# Shaping a minibinder against an AfsR/SARP family regulator

Our target is an AfsR/SARP family transcriptional regulator from Actinomycetes.

Target sequence: MPGVRLQLLGRFQVRLDGEEVPPAAFGGRKVRLLLRVLAVRRPDLVPHEVLADALWPDRLPADPAANLGVLVNRARRAVGGAPVIVTGTGGYALGDDCTVDVTEFLAAVAHARAAGDHRSALRAASTALELWGEPLPEDTYAEWSGEPRERLHRARVEAGELAARAALALGDPRGAASWAA

Starting minibinder: SSTLDDFLRESGMSREEFMRQLRAMLREELGQDDPDFDPDQVEGDLPFKTEEDMRNLIRAFRRYLRRRRRRR

Co-folded model of the target and the binder:
Amino acid sequence: MPGVRLQLLGRFQVRLDGEEVPPAAFGGRKVRLLLRVLAVRRPDLVPHEVLADALWPDRLPADPAANLGVLVNRARRAVGGAPVIVTGTGGYALGDDCTVDVTEFLAAVAHARAAGDHRSALRAASTALELWGEPLPEDTYAEWSGEPRERLHRARVEAGELAARAALALGDPRGAASWAA
Amino acid sequence: SSTLDDFLRESGMSREEFMRQLRAMLREELGQDDPDFDPDQVEGDLPFKTEEDMRNLIRAFRRYLRRRRRRR
Repeated sequence: MPGVRLQLLGRFQVRLDGEEVPPAAFGGRKVRLLLRVLAVRRPDLVPHEVLADALWPDRLPADPAANLGVLVNRARRAVGGAPVIVTGTGGYALGDDCTVDVTEFLAAVAHARAAGDHRSALRAASTALELWGEPLPEDTYAEWSGEPRERLHRARVEAGELAARAALALGDPRGAASWAA
Repeated sequence: SSTLDDFLRESGMSREEFMRQLRAMLREELGQDDPDFDPDQVEGDLPFKTEEDMRNLIRAFRRYLRRRRRRR
């Protein structure tokens, strides 16, 4: 099974077995946009209508379902045929056969929140902060990205707070101030 | 896919002609809003993995041909 990884925190990247898939391999900007929408909403099935609105905010093509199929098929080809996109009734989802940095980031924040001791909390919060980068920077002004980007920013603030609290409890006030900034 | 084969047989269109017209359609449909869109990759796209996607494409293609006739 090829290892596909998507980076949404910071510049969008798709890596296959550790090597970046060049943007040209996707044969269009909207193919990569499709992947970002699916990835940030994983594991939800994203309806055709929601995808079409994200892809064509100004004017829909005559047959959005047909054009979505072309873009999905290209995404699959660009990652060597790996089954990263799941076809469902009336929509598509990003499946479990790839890794997404957002998923890892949110899991690390949840780990820090649930940690039973300060050192574990600090390690988990530090892991989250190391993964962090501006979420979906290519999509800053797109309507579809607003809520996901806000949610990720809130989680980043929480990670910093958790790290700062843990650092204080461990006797490192300088580190605590750094995490809080 | 059997959907594409059925279409070609019923229409009498060669595969080469289908691909040429499909590239033109996708350039119009996808290329206007995406400056990086490469219509030449469509040959490697086919056949699609799902029959539903293939049916949707053939439906769009029939509509495209009707529009072309009216413009000519």

Every structure and every effect on binding here comes from computation, and none has been measured.

## 1. F48Y/D53E

The F48Y/D53E mutant is predicted to bind about as well as the starting design, which remains our current lead. The binder's Glu53 keeps the aspartate's hydrogen bond to the target's Tyr92, adds bonds to its Asn73 and Thr87, and forms a salt bridge with its Arg76. The ring at binder position 48 shifts from the target's Gly69 and Val70 toward its Arg76 and Arg77. Meanwhile, the binder's central loop sheds contacts, which may offset the gains.

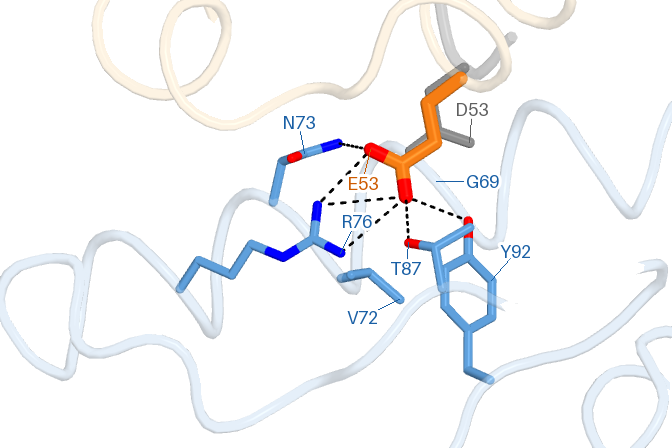
D53E, with the old side chain gray, the new one orange, and target residues including Asn73, Arg76, Thr87 and Tyr92 blue. In every panel, a dashed line is a polar contact in that particular model; the text follows the consensus of the predictions, so the two can differ.

## 2. D38E/G44Q/L57M

With D38E/G44Q/L57M, predicted binding weakens. Locally, things look fine: the binder's Glu38 keeps its backbone hydrogen bonds, Gln44 leans against the target's Arg77, and Met57 meets the target's Ala66. But the binder's Asp53 loses its bond to the target's Tyr92, and Asn56 leaves the target's Ala65. Perhaps the added bulk nudges the binder's fourth helix out of place.

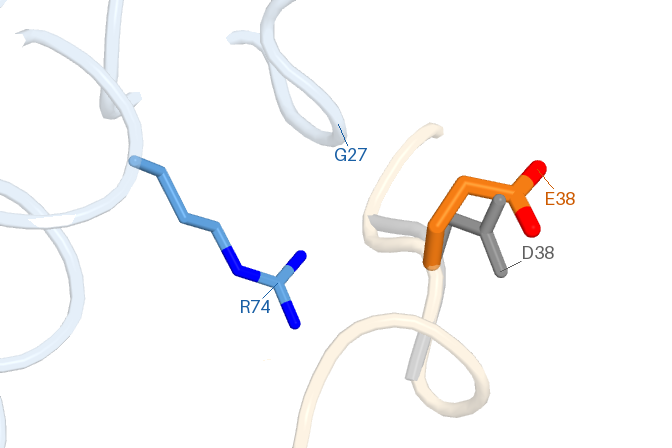
D38E beside the target's Gly27 and Arg74.

## 3. P39G/Q41W/L57F

After P39G/Q41W/L57F, the binder is expected to bind far more loosely. In its third helix, Gln41 donates a hydrogen bond to the backbone of the target's Ala24. Tryptophan trades that for contact with the target's Gly27, Val31, Val70 and Arg74. The binder's Phe57 also reaches Val70, while its Leu30 loses that contact. The large rings may disturb the existing fit, and glycine may loosen the start of the helix.

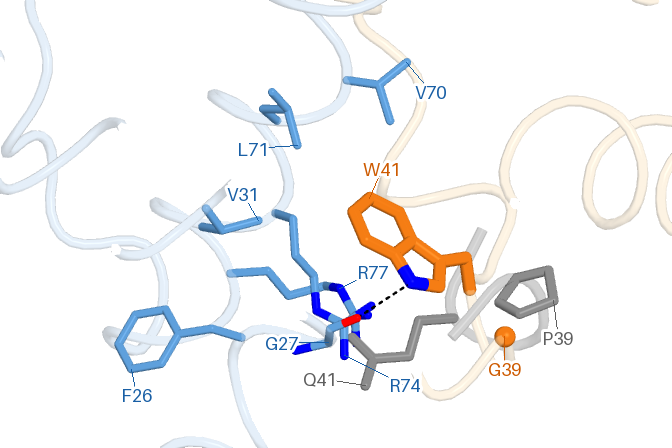
Q41W and P39G near the target's Gly27, Val31, Val70 and Arg74.

## 4. D34E/G44P/K49H

As for D34E/G44P/K49H, the prediction is much looser binding. The binder's Glu34 keeps the aspartate's contacts, and His49 moves from the target's Arg76 to its Val70 and Asn73. Pro44, however, loses the glycine's backbone hydrogen bond to the target's Arg77. Proline can distort a helix, which might also explain why the binder's Asp38 lets go of the target's Gly27 backbone.

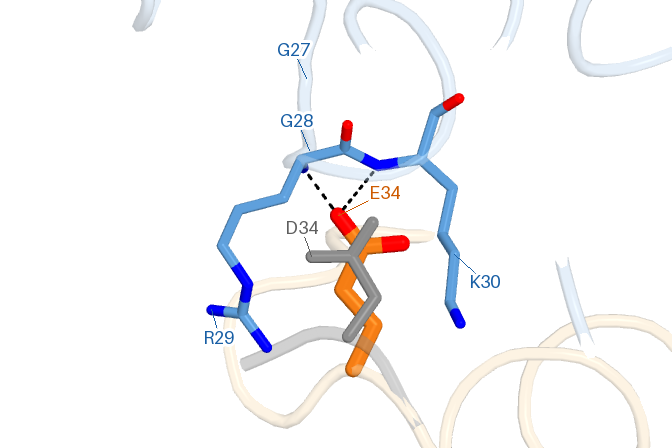
D34E alongside the target's Gly28, Arg29 and Lys30.

## 5. E17A/T50N

The E17A/T50N mutant is predicted to bind more avidly than the current lead. Yet binder position 17 has no lasting contact before or after, and position 50 only grazes the target's Thr87 either way. Elsewhere, the binder's Asp33 gains a salt bridge with the target's Arg59, and some packing comes and goes. Contacts at the mutated sites don't explain the gain. We carry both mutations forward.

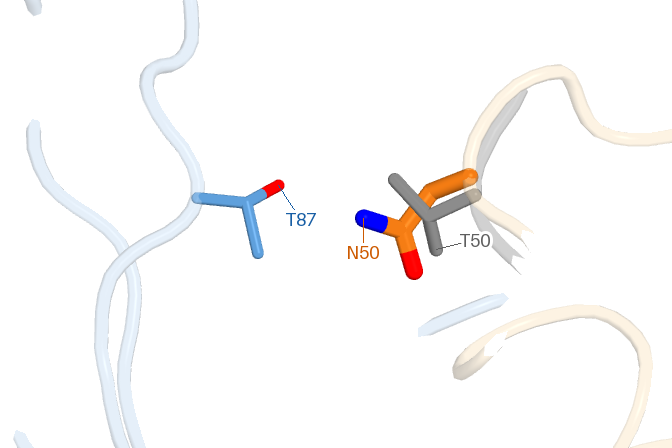
T50N next to the target's Thr87.

## 6. P35K/D53S

With P35K/D53S, computed binding weakens sharply, and the binder can no longer be placed reliably. In the current lead, Pro35 rests against the target's Arg29, and Asp53 hydrogen-bonds to the target's Asn73 and Tyr92. Lysine would put a positive charge beside an arginine, and serine may be too short to preserve those bonds, but we have no trustworthy new contacts to check.

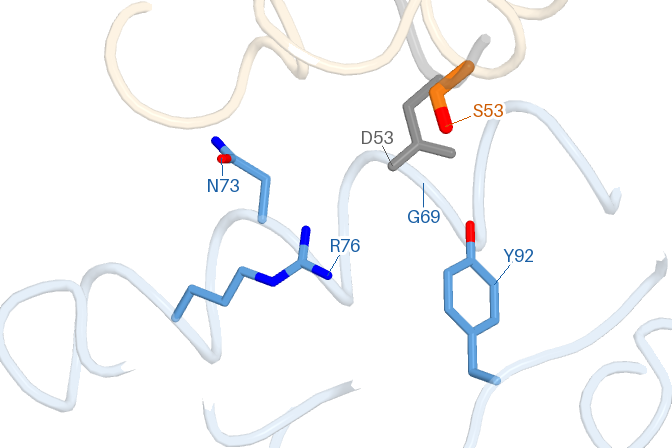
D53S with the target's Asn73, Arg76 and Tyr92.

## 7. N56T/R59N/A60K

After N56T/R59N/A60K, the binder is predicted to hold on far more loosely. All three sit in its fourth helix. Thr56 adds contact with the target's Ala65, and Lys60 with the target's Ala66, but Asn59 gives up the arginine's salt bridge to the target's Asp63. The binder's Glu29 also loses hydrogen bonds to the target's Ala62 and Asn67. The extra packing seems a poor exchange for these polar links.

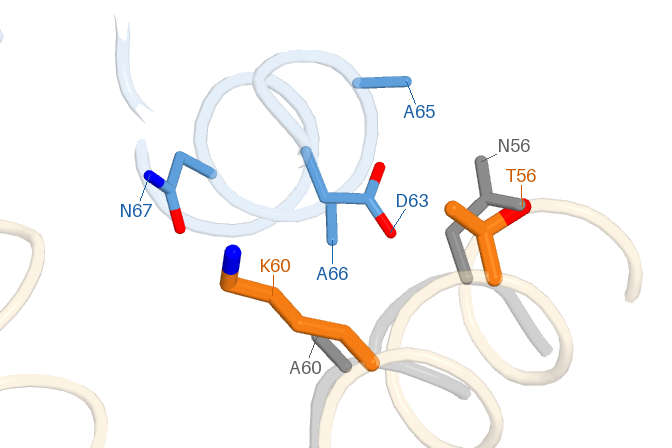
N56T and A60K facing the target's Asp63, Ala65 and Ala66.

## 8. P35S/D53T/R59Y

For P35S/D53T/R59Y, we again get a prediction of much looser binding, with no dependable picture of the complex. This step replaces the proline touching the target's Arg29, the aspartate bonding to its Asn73 and Tyr92, and the arginine pairing with its Asp63. Any of these losses could matter, and we can't separate them.

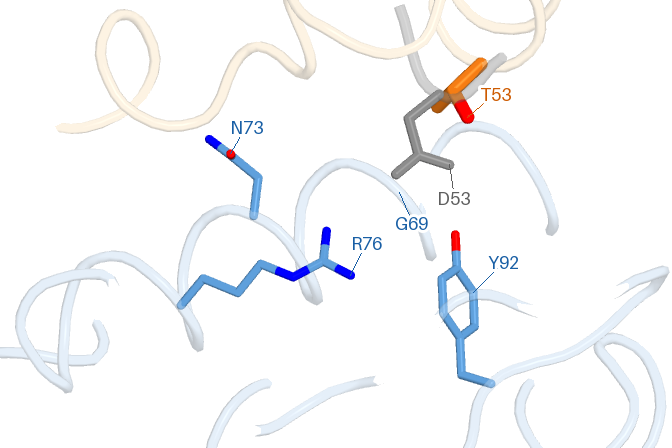
D53T near the target's Asn73, Arg76 and Tyr92.

## 9. Q41T/G44S

The Q41T/G44S mutant is expected to bind less avidly than the current lead. The binder's Thr41 hydrogen-bonds to the target's Arg74 and Arg77, and Ser44 makes fuller contact with that Arg77 than glycine does. But the glutamine's bond to the target's Ala24 backbone disappears, as it does with tryptophan in step 3. Glutamine's long, flexible reach and polar tip may suit this spot.

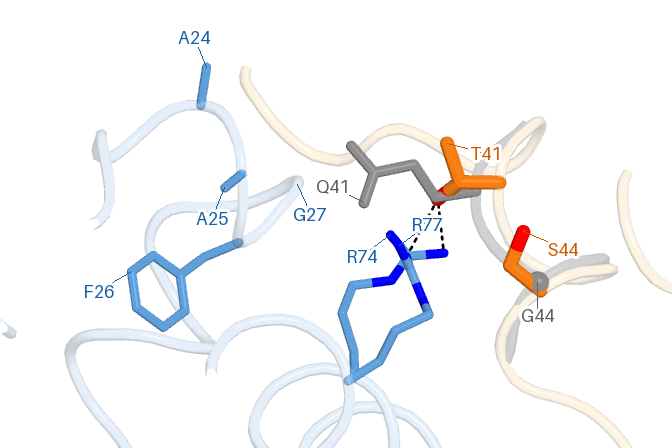
Q41T and G44S with the target's Ala24, Arg74 and Arg77.

## 10. K49F/D53E/A60N

With K49F/D53E/A60N, predicted binding improves. The binder's Lys49, in a loop, only brushes the target's Asn73, whereas phenylalanine lies across Gly69, Val70 and Asn73 on that target helix. A glycine beside a valine plausibly offers room and nonpolar surface for a ring. The binder's Glu53 keeps the aspartate's hydrogen bonds and adds a salt bridge to the target's Arg76, while Asn60 touches the target's Ala66 as well as its Asp63.

Remember that D53E brings no net gain alongside F48Y, so we can't credit one mutation. All three join the current lead.

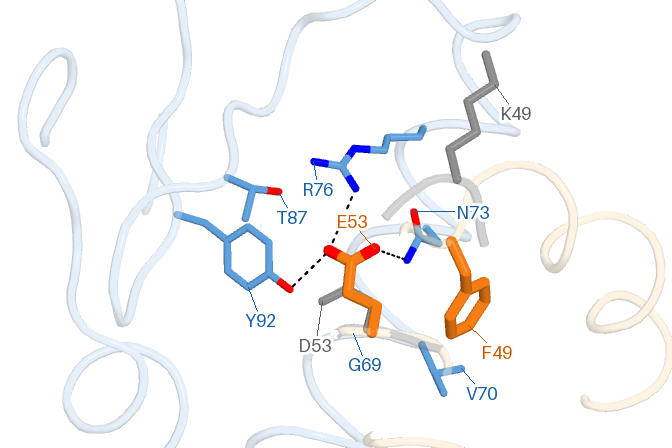
D53E and K49F against the target's Gly69, Val70, Asn73, Arg76 and Tyr92.

## 11. D34A/E53L

After D34A/E53L, the modelled binder binds far more loosely, and its position becomes uncertain. In the current lead, Asp34 hydrogen-bonds to the backbone of the target's Arg29 and Lys30. They begin a helix, where exposed amide groups typically welcome a carboxylate. Alanine can't supply those bonds, nor can leucine replace the glutamate's links to the target's Asn73, Arg76 and Tyr92. Either loss could be responsible.

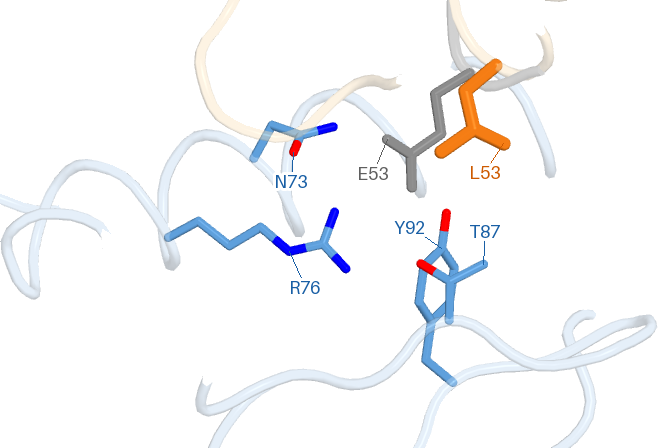
E53L, laid onto the earlier design's pose, with the target's Asn73, Arg76 and Tyr92.

## 12. L30V/P35E/F48R

Turning to L30V/P35E/F48R, we find much weaker predicted binding. The binder's Leu30, in its second helix, nestles against the target's Trp56, Asn67 and Val70, and the shorter valine reaches only Asn67. Glu35 loses the proline's contact with the target's Arg29. Arg48 covers less of the target than phenylalanine does and brings positive charge beside the target's Arg76. Lost nonpolar packing and charge repulsion may both contribute.

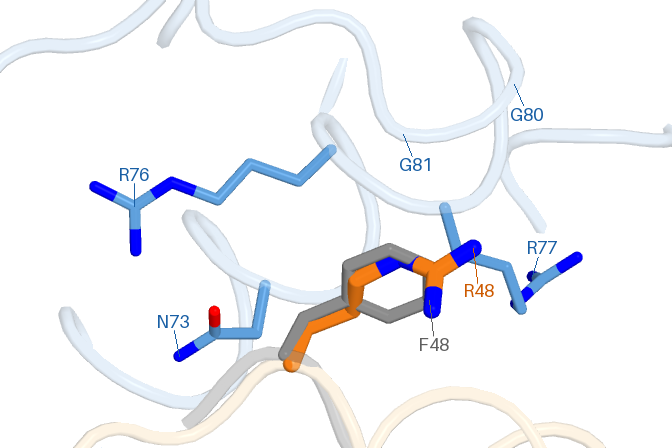
F48R beside the target's Asn73, Arg76 and Arg77.

## 13. D36Q/D45F

The D36Q/D45F mutant is predicted to bind less avidly than the current lead. The binder's Asp36 has a salt bridge to the target's Arg29 and a backbone bond to its Gly28, while glutamine merely skims them. Phe45 spreads along the target helix but gives up the aspartate's salt bridges to the target's Arg74 and Arg77. Among these arginines, charge pairing appears more useful than added surface.

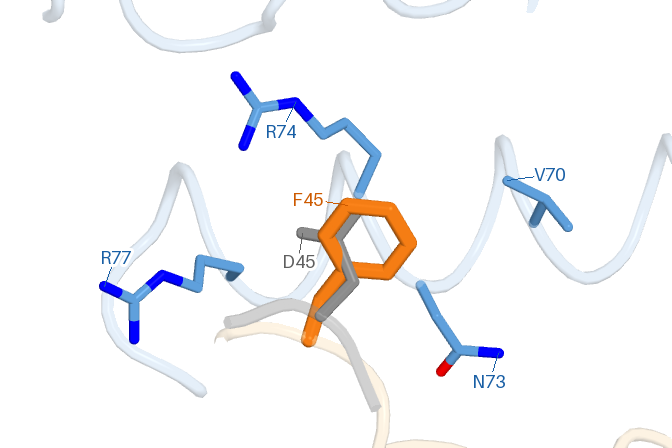
D45F with the target's Val70, Asn73, Arg74 and Arg77.

## 14. E29T/D33Y

With E29T/D33Y, modelled binding weakens. The binder's Thr29 still bonds to the target's Asn67, now through its own backbone. Tyr33 abandons the aspartate's salt bridge with the target's Lys30 and settles against the target's Trp56, Arg59, Leu60 and Pro61. Next door, the binder's Asp34 loses its hold on the target's Gly28 and Arg29, suggesting that the ring pulls the loop out of position.

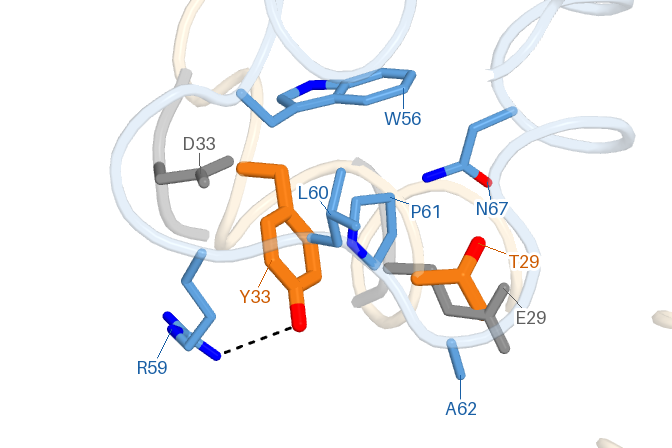
D33Y and E29T, with the old binder laid onto the new pose, near the target's Trp56, Arg59, Pro61 and Asn67.

## 15. D38E/F49L/L57M

After D38E/F49L/L57M, the binder is expected to bind more loosely. Its Leu49 retains contact with the target's Asn73 but misses the Gly69 and Val70 that the ring covers. The binder's Glu38 preserves its backbone bonds, and its Met57 hardly reaches the target. Losing the ring is a tempting explanation, but D38E and L57M also appear in the setback at step 2, so they may share the blame.

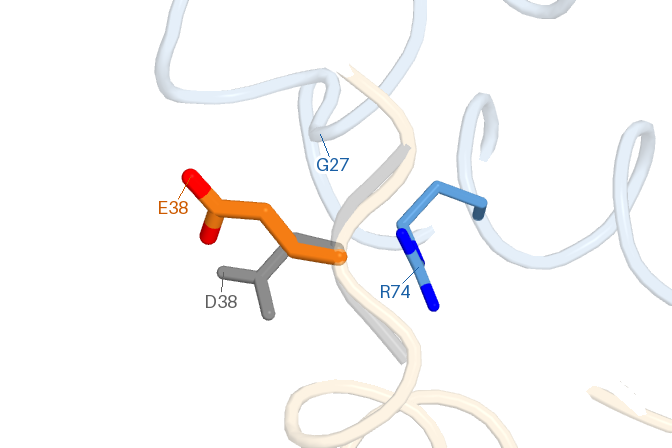
D38E near the target's Gly27 and Arg74.

## 16. E29V/D45S

As for E29V/D45S, the computed result is looser binding. The binder's Val29 cannot make the glutamate's hydrogen bond to the target's Asn67, although the binder's Asn60 picks up that partner. Ser45 touches the target's Asn73 and Arg77, but the salt bridges to its Arg74 and Arg77 are gone. Together with step 13, this suggests that negative charge is valuable at binder position 45.

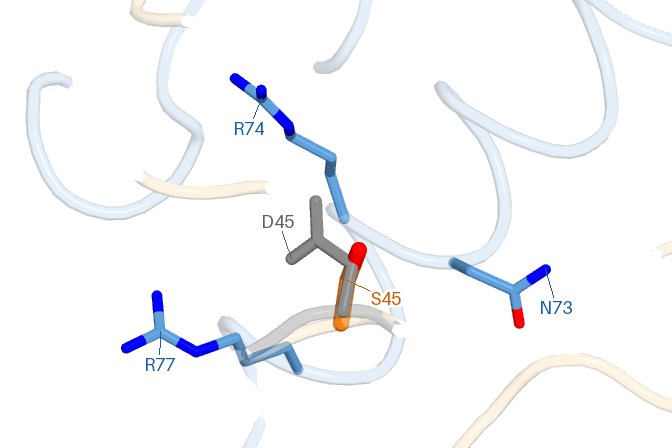
D45S facing the target's Asn73, Arg74 and Arg77.

## 17. L26S/D45N/F48L

The L26S/D45N/F48L mutant is predicted to bind far less avidly than the current lead. The binder's Ser26 loses the leucine's contact with the target's Val70. Asn45 drops the salt bridges and turns up at the target's Gly27, while Leu48 shifts toward the target's Phe26 and Ala78. The binder's third helix seems to slide when its nonpolar and charged anchors change together.

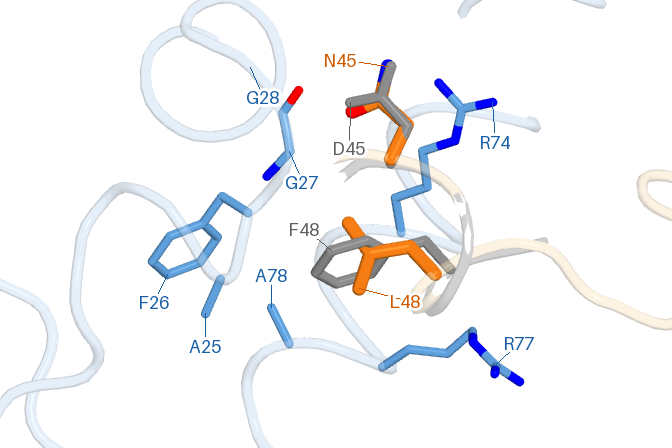
F48L and D45N, with the old binder laid onto the new pose, near the target's Phe26, Gly27, Arg77 and Ala78.

## What this target wants

Our best design comes from step 10 and carries E17A/K49F/T50N/D53E/A60N. It is predicted to bind far better than the start, with a confidently modelled interface.

Final sequence: SSTLDDFLRESGMSREAFMRQLRAMLREELGQDDPDFDPDQVEGDLPFFNEEEMRNLIRNFRRYLRRRRRRR

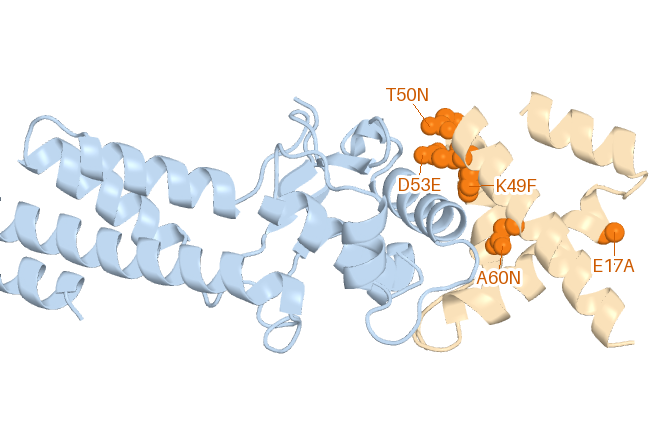
The final complex, with the target pale blue, the binder pale orange, and side chains that differ from the start as orange spheres.

Every step changes several residues, so our lessons about single positions are inferences. First, the predictions favor acidic side chains facing this target's basic surface. The binder's Asp33 and Asp36 pair with the target's Lys30 and Arg29, and its Asp34 holds their backbone. Its Asp45 meets the target's Arg74 and Arg77, and its Glu53 links the target's Asn73, Arg76 and Tyr92. At the target's Asp63 the charges reverse, and the binder's Arg59 is the partner.

Second, they favor substantial nonpolar side chains around the target's Val70 and along its helix: leucines at binder positions 26 and 30, and aromatic rings at 48 and 49. Around these, they favor keeping the binder's Glu29 and Gln41 for hydrogen bonding, along with its Pro35 and Gly44.

They argue against neutralizing the paired charges, shrinking the nonpolar anchors, placing positive charge beside the target's arginines, or putting proline in the middle of the third helix. Even a bulky ring that finds new surface tends to fare poorly in these predictions when established polar links are lost along the way.